Reshaping a nanobody against a Vibrio cytochrome c domain

The target is a cytochrome c domain-containing protein from Vibrio: MNKITPILILATSLAYASISHATPLDSAKQNYQSLCSSCHGKLGHGDGIAANGLKETPSNIYQELNSWFETEAELIDVVLNGNEEMPAWGSVLDQQQVKEIFAYIEHINQDK

The starting binder is a nanobody of 112 residues: EVQLVESGGGLVQAGGSLRLSCVASGITISNAVLAWYRQPPGNERDWVATIYQGAPAYADSVKGRFTVSRDNAKNTLYLQMNSLEPEDTATYYCWDMQRNIWGQGTLVTVSS

Predicted complex (target, then binder):
Amino acid sequence: MNKITPILILATSLAYASISHATPLDSAKQNYQSLCSSCHGKLGHGDGIAANGLKETPSNIYQELNSWFETEAELIDVVLNGNEEMPAWGSVLDQQQVKEIFAYIEHINQDK
Amino acid sequence: EVQLVESGGGLVQAGGSLRLSCVASGITISNAVLAWYRQPPGNERDWVATIYQGAPAYADSVKGRFTVSRDNAKNTLYLQMNSLEPEDTATYYCWDMQRNIWGQGTLVTVSS
Repeated sequence: MNKITPILILATSLAYASISHATPLDSAKQNYQSLCSSCHGKLGHGDGIAANGLKETPSNIYQELNSWFETEAELIDVVLNGNEEMPAWGSVLDQQQVKEIFAYIEHINQDK
Repeated sequence: EVQLVESGGGLVQAGGSLRLSCVASGITISNAVLAWYRQPPGNERDWVATIYQGAPAYADSVKGRFTVSRDNAKNTLYLQMNSLEPEDTATYYCWDMQRNIWGQGTLVTVSS
């Protein structure tokens, strides 16, 4: 009678909790695409599919971010408080999230 | 076919209430960015309210009187309008901002 010794293989499997960490750039991309791009376009140039349906042309965000007349703080305030046909986003975005969206717009315009 | 259809407009005396509905078909609104806009007679279209991921935002002129909400099971956006004033007289439109889809509008008339 052959005795089979069960070798208890203690698999210390470290259960990797899938912690969903959105990077600031990934979160900014998602927010821009969900909230902004239909009006402001894929690159923030004000040429989104909804632009022709608006009374005023959506701003070219990329140009405004790179203007020597405009501050980032002023542009953030416009996003949070709204302007005419543009909804106020301050109930769903904070200042840091808007700053990250602007960084995303800068990033995607530098990718050649 | 993707459609948004508003209903619930009508004639109401100042101080009264109405509830507008916007029924979506051909899309699922659960993750959409949805808005109410209005166009007063002879005037430009104004933003009224937006809802995204359960977070509403309101124009200053309607805060405390209007409530936007969503019923995902019925694929319907609502606007509850209380304490109506003659200045609220307008055609009310719902908008899926991401897809650039407008409803045809429902007329609200508030008499003094």

The site includes the target's helical Ser34, Leu35, Ser38, Trp89, Ser91 and Val92, with loops around Ala50 and Pro87. Residues are numbered sequentially along each chain, not by an antibody scheme. All structures and binding outcomes here are computer predictions, not measurements. Each design makes replacements in the current lead, initially the starting nanobody, and is compared with it.

What does phenylalanine do in place of Trp95, a CDR3 residue resting on the target's Ala50? Predicted affinity decreases. The model finds no reliable pose, so a need for the larger ring is only a guess.

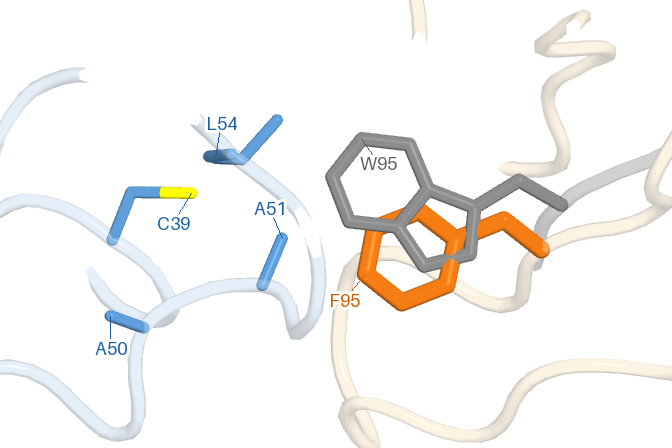
Phenylalanine (orange) in place of Trp95 (gray), with target residues Cys39, Ala50 and Leu54 in blue. Dashes in these pictures mark polar contacts in a single prediction; a bond that most other predictions lack is treated as absent in the text.

How about threonine in place of Pro56 and asparagine in place of Met97? Their backbones hydrogen-bond to target Ser91 and Ser38 respectively, and Met97 also lies against target Pro87 and Trp89. The pair is predicted to be strongly deleterious. The pose is uncertain, and neither replacement can be blamed alone.

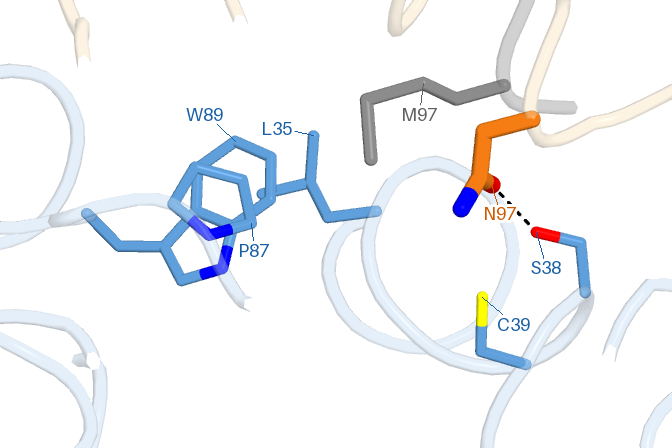
Asparagine in place of Met97, near target Ser38, Pro87 and Trp89.

What about histidine in place of CDR1's Val33 and leucine in place of CDR2's Thr50? Both original residues touch target Trp89, and Val33 also meets target Leu35. This design comes out behind in the prediction, without a dependable pose. Two larger side chains may crowd that surface.

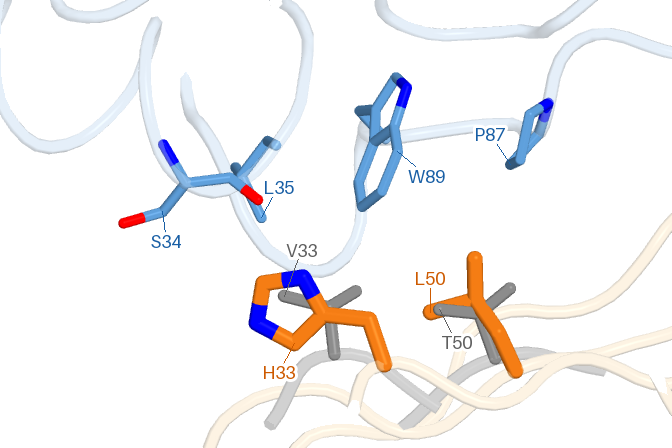
Histidine at 33 and leucine at 50, near target Leu35 and Trp89.

And proline in place of Thr50, beside target Trp89? Predicted affinity is lower, and the docking is unresolved. Proline removes a backbone hydrogen-bond donor, which could disturb the nanobody's strand.

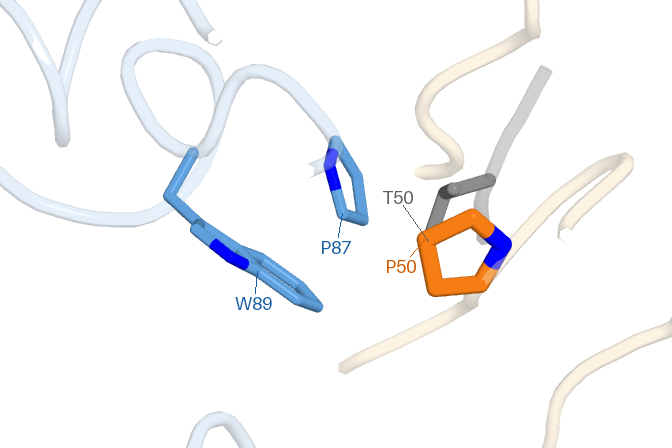
Proline in place of Thr50, near target Pro87 and Trp89.

What happens with lysine in place of Ala55, a CDR2 residue that grazes target Ser91 and Val92? The replacement is predicted to be beneficial and joins the current lead. The lysine lies against target Val92, probably using its long hydrocarbon stem. Nanobody Val33 and Tyr52 also gain contact with target Ser34, while Val33 leaves target Trp89.

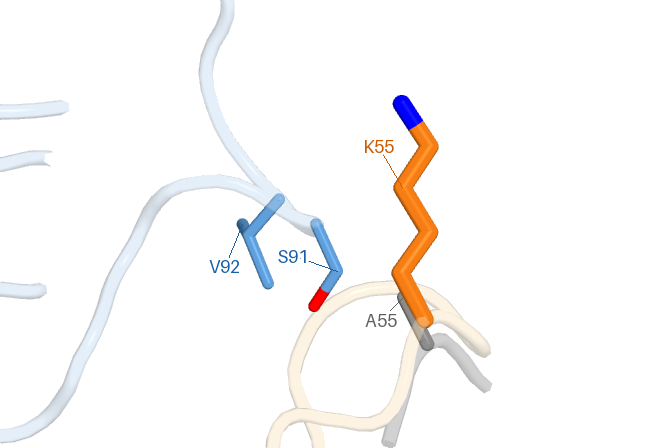
Lysine in place of Ala55, near target Ser91 and Val92.

What follows from phenylalanine in place of CDR2's Ala57, which only brushes target Ala88 and Ser91? Predicted affinity decreases sharply. No trustworthy pose emerges, perhaps because the ring cannot settle among these neighbours.

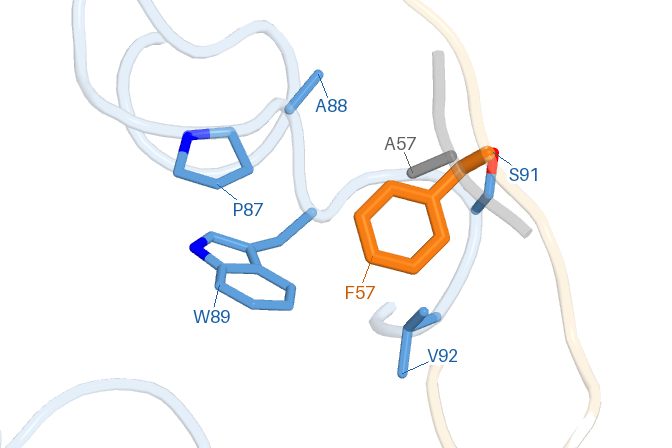
Phenylalanine in place of Ala57, near target Pro87 through Val92.

How does CDR3 respond to phenylalanine in place of Met97 and glycine in place of Arg99? The methionine contacts target Ser38 and Trp89, while the arginine skims target Ile49. The design scores below the current lead in the prediction. Phe97 keeps both contacts and adds target Pro87, whereas Gly99 has no lasting contact. Either ring shape or a looser loop could be responsible.

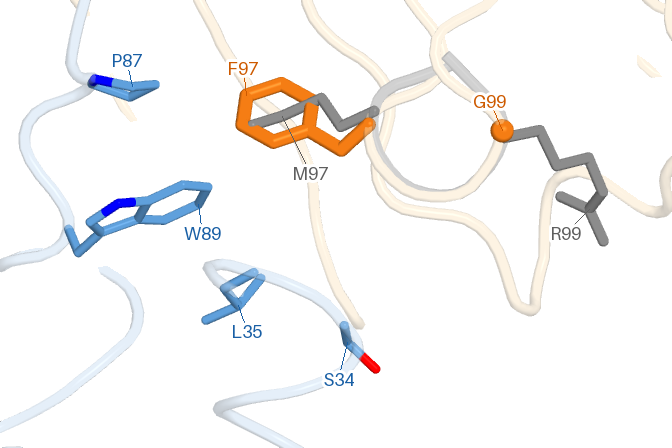
Phenylalanine at 97 and glycine at 99, with target Leu35, Pro87 and Trp89.

What of arginine in place of Lys55, which rests on target Val92, and leucine in place of Pro56, backbone-bonded to target Ser91? Together they are predicted to be deleterious. Both contacts survive, and Arg55 adds a hydrogen bond to the backbone of target Val92, but nanobody Tyr52 loses touch with that valine. An extra hydrogen bond does not guarantee a gain.

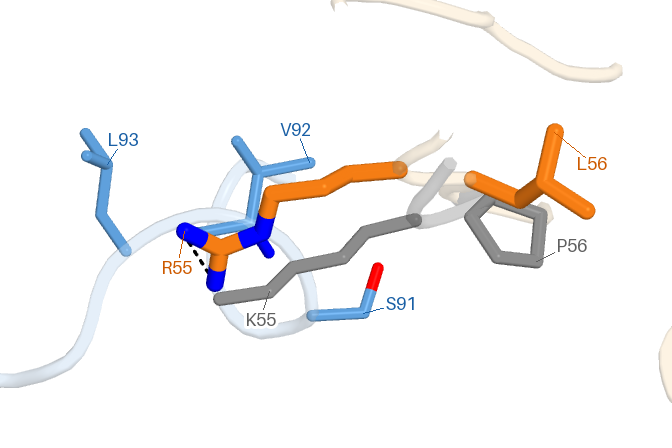
Arginine at 55 and leucine at 56, near target Ser91 and Val92.

What does serine do in place of Lys55, against target Val92? Predicted affinity is lower. Serine hardly reaches the valine, and nanobody Val33 and Tyr52 let go of target Ser34, although some other contacts form. This resembles the starting arrangement with alanine, suggesting that reach matters.

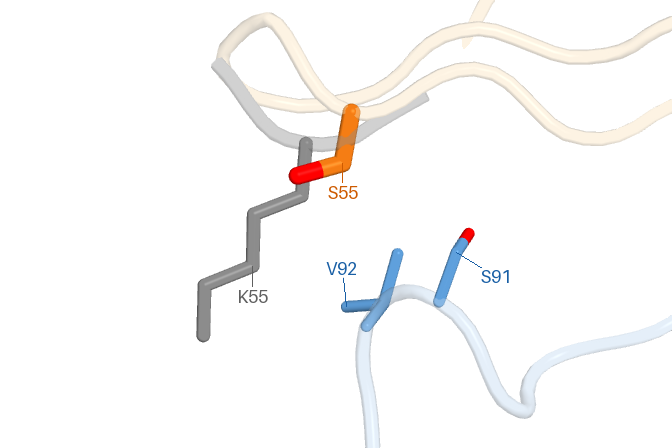
Serine in place of Lys55, near target Ser91 and Val92.

How about isoleucine in place of Lys55 and leucine in place of CDR3's Gln98, which touch target Val92 and Ser34 respectively? The design comes out far behind in the prediction. With two polar side chains gone and no settled pose, the cause stays open.

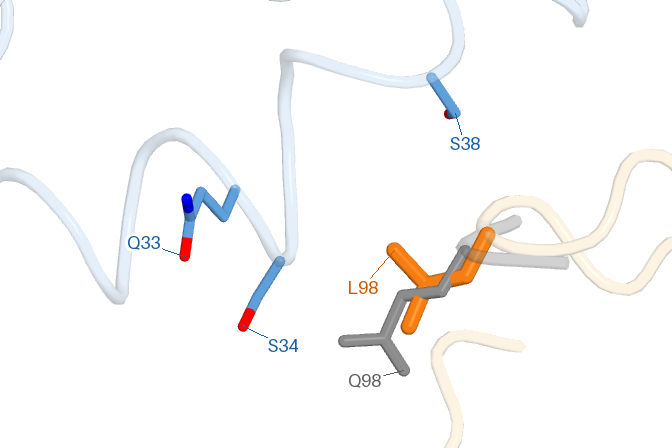
Leucine in place of Gln98, near target Ser34 and Ser38.

And arginine in place of Gln98, next to target Ser34? Predicted affinity decreases. Arginine keeps that contact and hydrogen-bonds to the serine's backbone, and new contacts form with target Leu54, Glu84 and Pro87. However, nanobody Val33 leaves target Ser34 and Leu35, and Tyr52 leaves target Ser34, which may outweigh the gains.

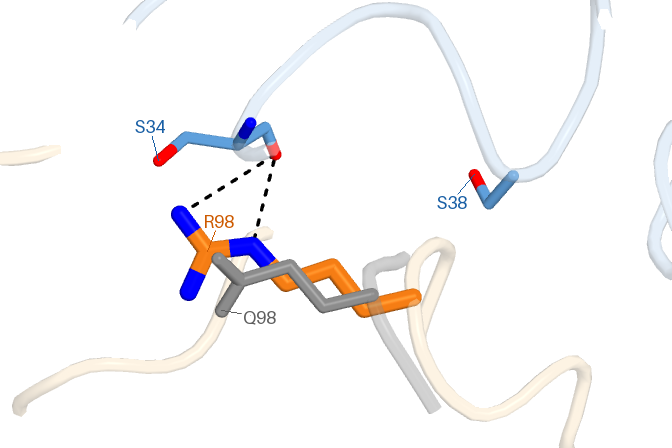
Arginine in place of Gln98, near target Ser34 and Ser38.

What comes of tryptophan in place of Met97, between target Ser38 and Trp89? Predicted affinity is much lower, and the model cannot place the nanobody reliably. A rigid double ring may not fit where a flexible chain does.

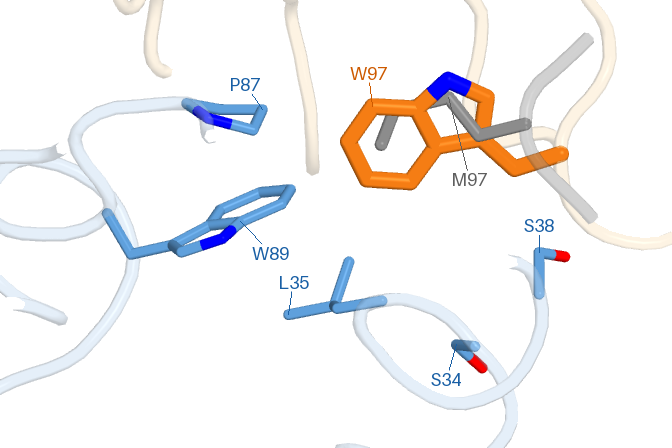
Tryptophan in place of Met97, near target Ser38, Pro87 and Trp89.

What about tyrosine in place of Met97, facing the same target residues? It is predicted to be strongly deleterious, again with an uncertain pose. Every ring tried here belongs to a design that falls behind, suggesting that the spot prefers methionine's slim, pliable shape.

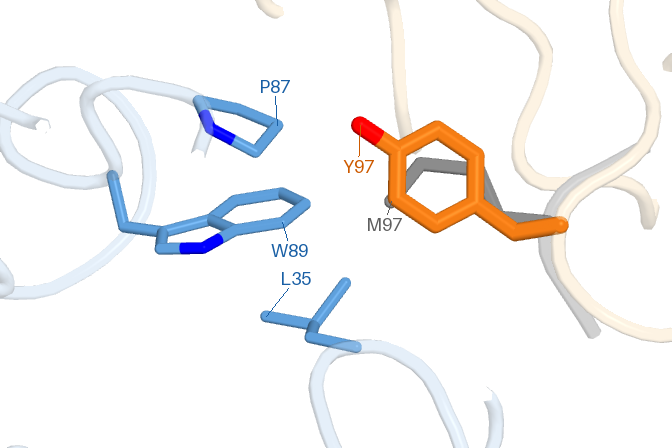
Tyrosine in place of Met97, near target Leu35, Pro87 and Trp89.

What happens with alanine in place of Tyr52, a CDR2 residue lying across target Ser34, Leu35 and Val92? Predicted affinity increases, and this becomes the current lead. Alanine makes only glancing contact, and nanobody Val33 and Gln98 lose contacts too. But nanobody Tyr37, Gln53 and Trp95 now meet target Glu85, Val92 and Leu54 respectively. Removing the ring may let the nanobody seat itself better.

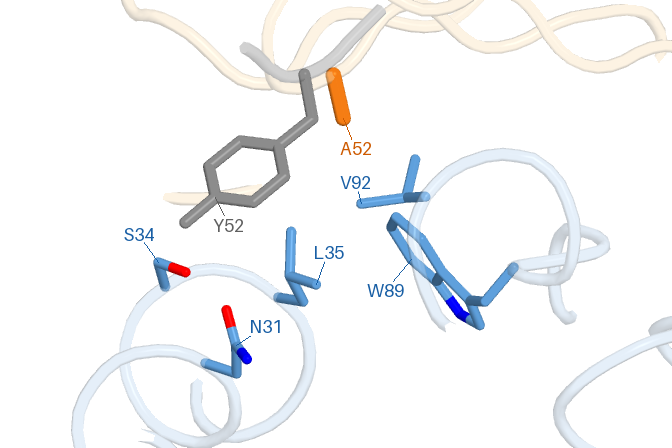
Alanine in place of Tyr52, near target Leu35, Trp89 and Val92.

In this background, what does phenylalanine do in place of Ala57, still just brushing target Ala88 and Ser91? The design scores far below the current lead in the prediction, with no convincing pose. Shrinking position 52 is apparently not enough to accommodate it.

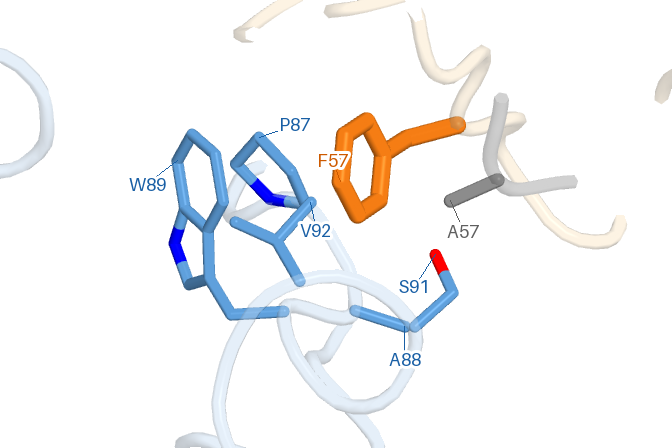
Phenylalanine in place of Ala57, with target Ala88, Trp89 and Ser91.

How about tryptophan in place of Lys55, on target Val92? Predicted affinity decreases steeply. Despite its size, tryptophan makes only faint contact with target Ser91 and Val92, so flexibility may matter as well as reach.

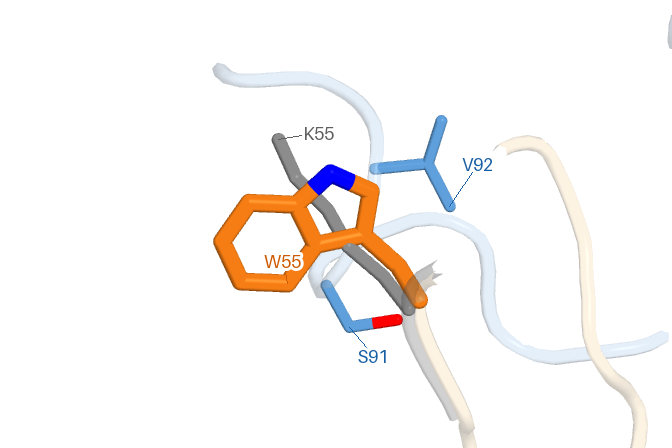
Tryptophan in place of Lys55, near target Ser91 and Val92.

What about valine in place of Thr50, which touches target Trp89, together with phenylalanine in place of Ala57, at the edge of target Ala88 and Ser91? Predicted affinity is much higher, and both enter the current lead. Val50 meets target Pro87 and Trp89, while Phe57 spreads across target Pro87, Ala88, Trp89, Ser91 and Val92. Some contacts go, including the bond from nanobody Pro56 to target Ser91.

The same phenylalanine without valine is predicted to be deleterious, so valine makes the difference in this setting. Exchanging threonine's hydroxyl for a methyl probably gives the ring a nonpolar neighbour without adding much bulk. Valine alone is untested.

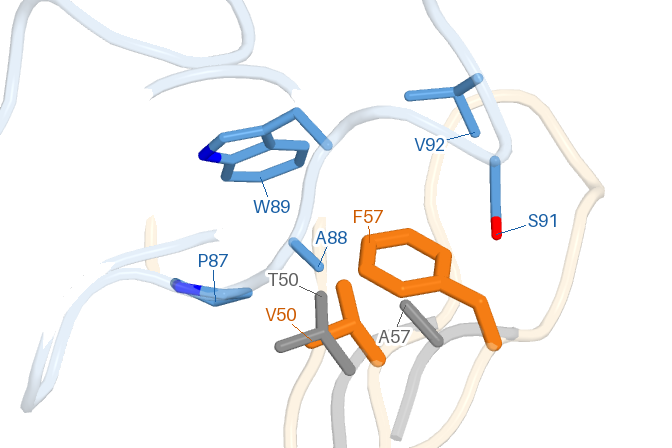
Valine at 50 and phenylalanine at 57, near target Pro87, Trp89 and Val92.

What follows from serine in place of Gln53, which hydrogen-bonds to target Asn31, and histidine in place of Lys55, on target Val92? The pair comes out behind in the prediction. Histidine still touches the valine, but serine holds no stable contact. The lost hydrogen bond is a plausible cause, though the replacements are not tested separately.

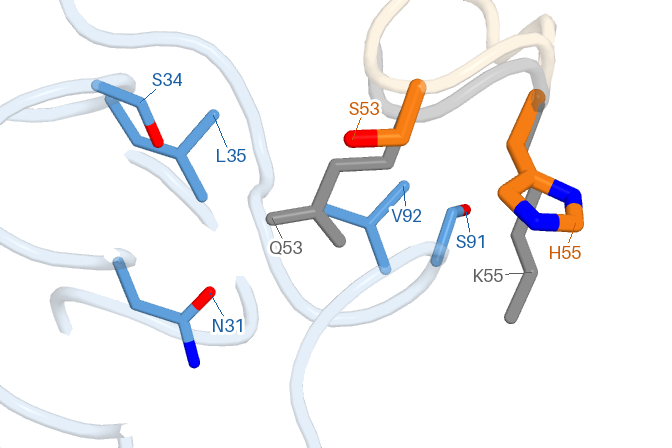
Serine at 53 and histidine at 55, near target Asn31 and Val92.

And methionine in place of Trp95, now only lightly touching target Cys39, Ala50 and Leu54? Predicted affinity decreases greatly. Methionine makes no lasting contact, the nanobody shifts, and its Tyr37 and Gln98 lose packing against target Glu85 and Ser34. The tryptophan may brace the binding surface, which would also fit the phenylalanine result at this position.

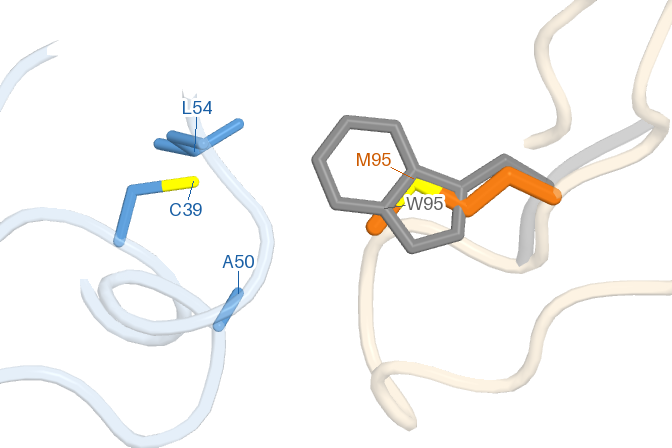
Methionine in place of Trp95, near target Cys39, Ala50 and Leu54.

The best design overall carries Val50, Ala52, Lys55 and Phe57, all in CDR2. Its predicted affinity is far higher than at the start, and its interface is modelled with confidence.

Its sequence is: EVQLVESGGGLVQAGGSLRLSCVASGITISNAVLAWYRQPPGNERDWVAVIAQGKPFYADSVKGRFTVSRDNAKNTLYLQMNSLEPEDTATYYCWDMQRNIWGQGTLVTVSS

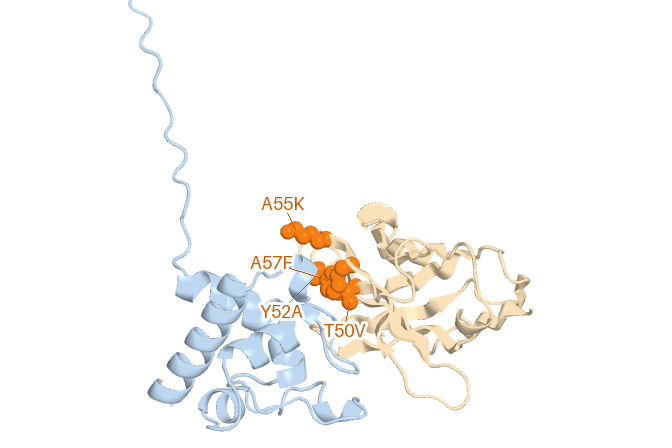
The final complex, with the target pale blue, the nanobody pale orange and the replaced side chains as orange spheres.

The predictions favor nonpolar cover over the target's Pro87, Ala88 and Trp89, supplied by nanobody Val33, Trp47, Met97 and the pairing of Val50 with Phe57. They also favor a small residue at nanobody position 52, a long, flexible lysine at 55 against target Val92, and keeping Trp95.

Polar contacts surround that core in the model. Nanobody Gln53 hydrogen-bonds to target Asn31, and the CDR3 residues Met97, Gln98 and Asn100 to target Ser38, Ser34 and Ile49. In the framework, Tyr37 bonds to target Glu85, while Glu44 and Arg45 form salt bridges with the target's Lys55 and Glu85, though none of these three is tested by replacement.

On the nanobody, the predictions argue against rings at 97, smaller residues at 95, serine or tryptophan at 55, arginine at 98, proline at 50, and phenylalanine at 57 while 50 remains threonine.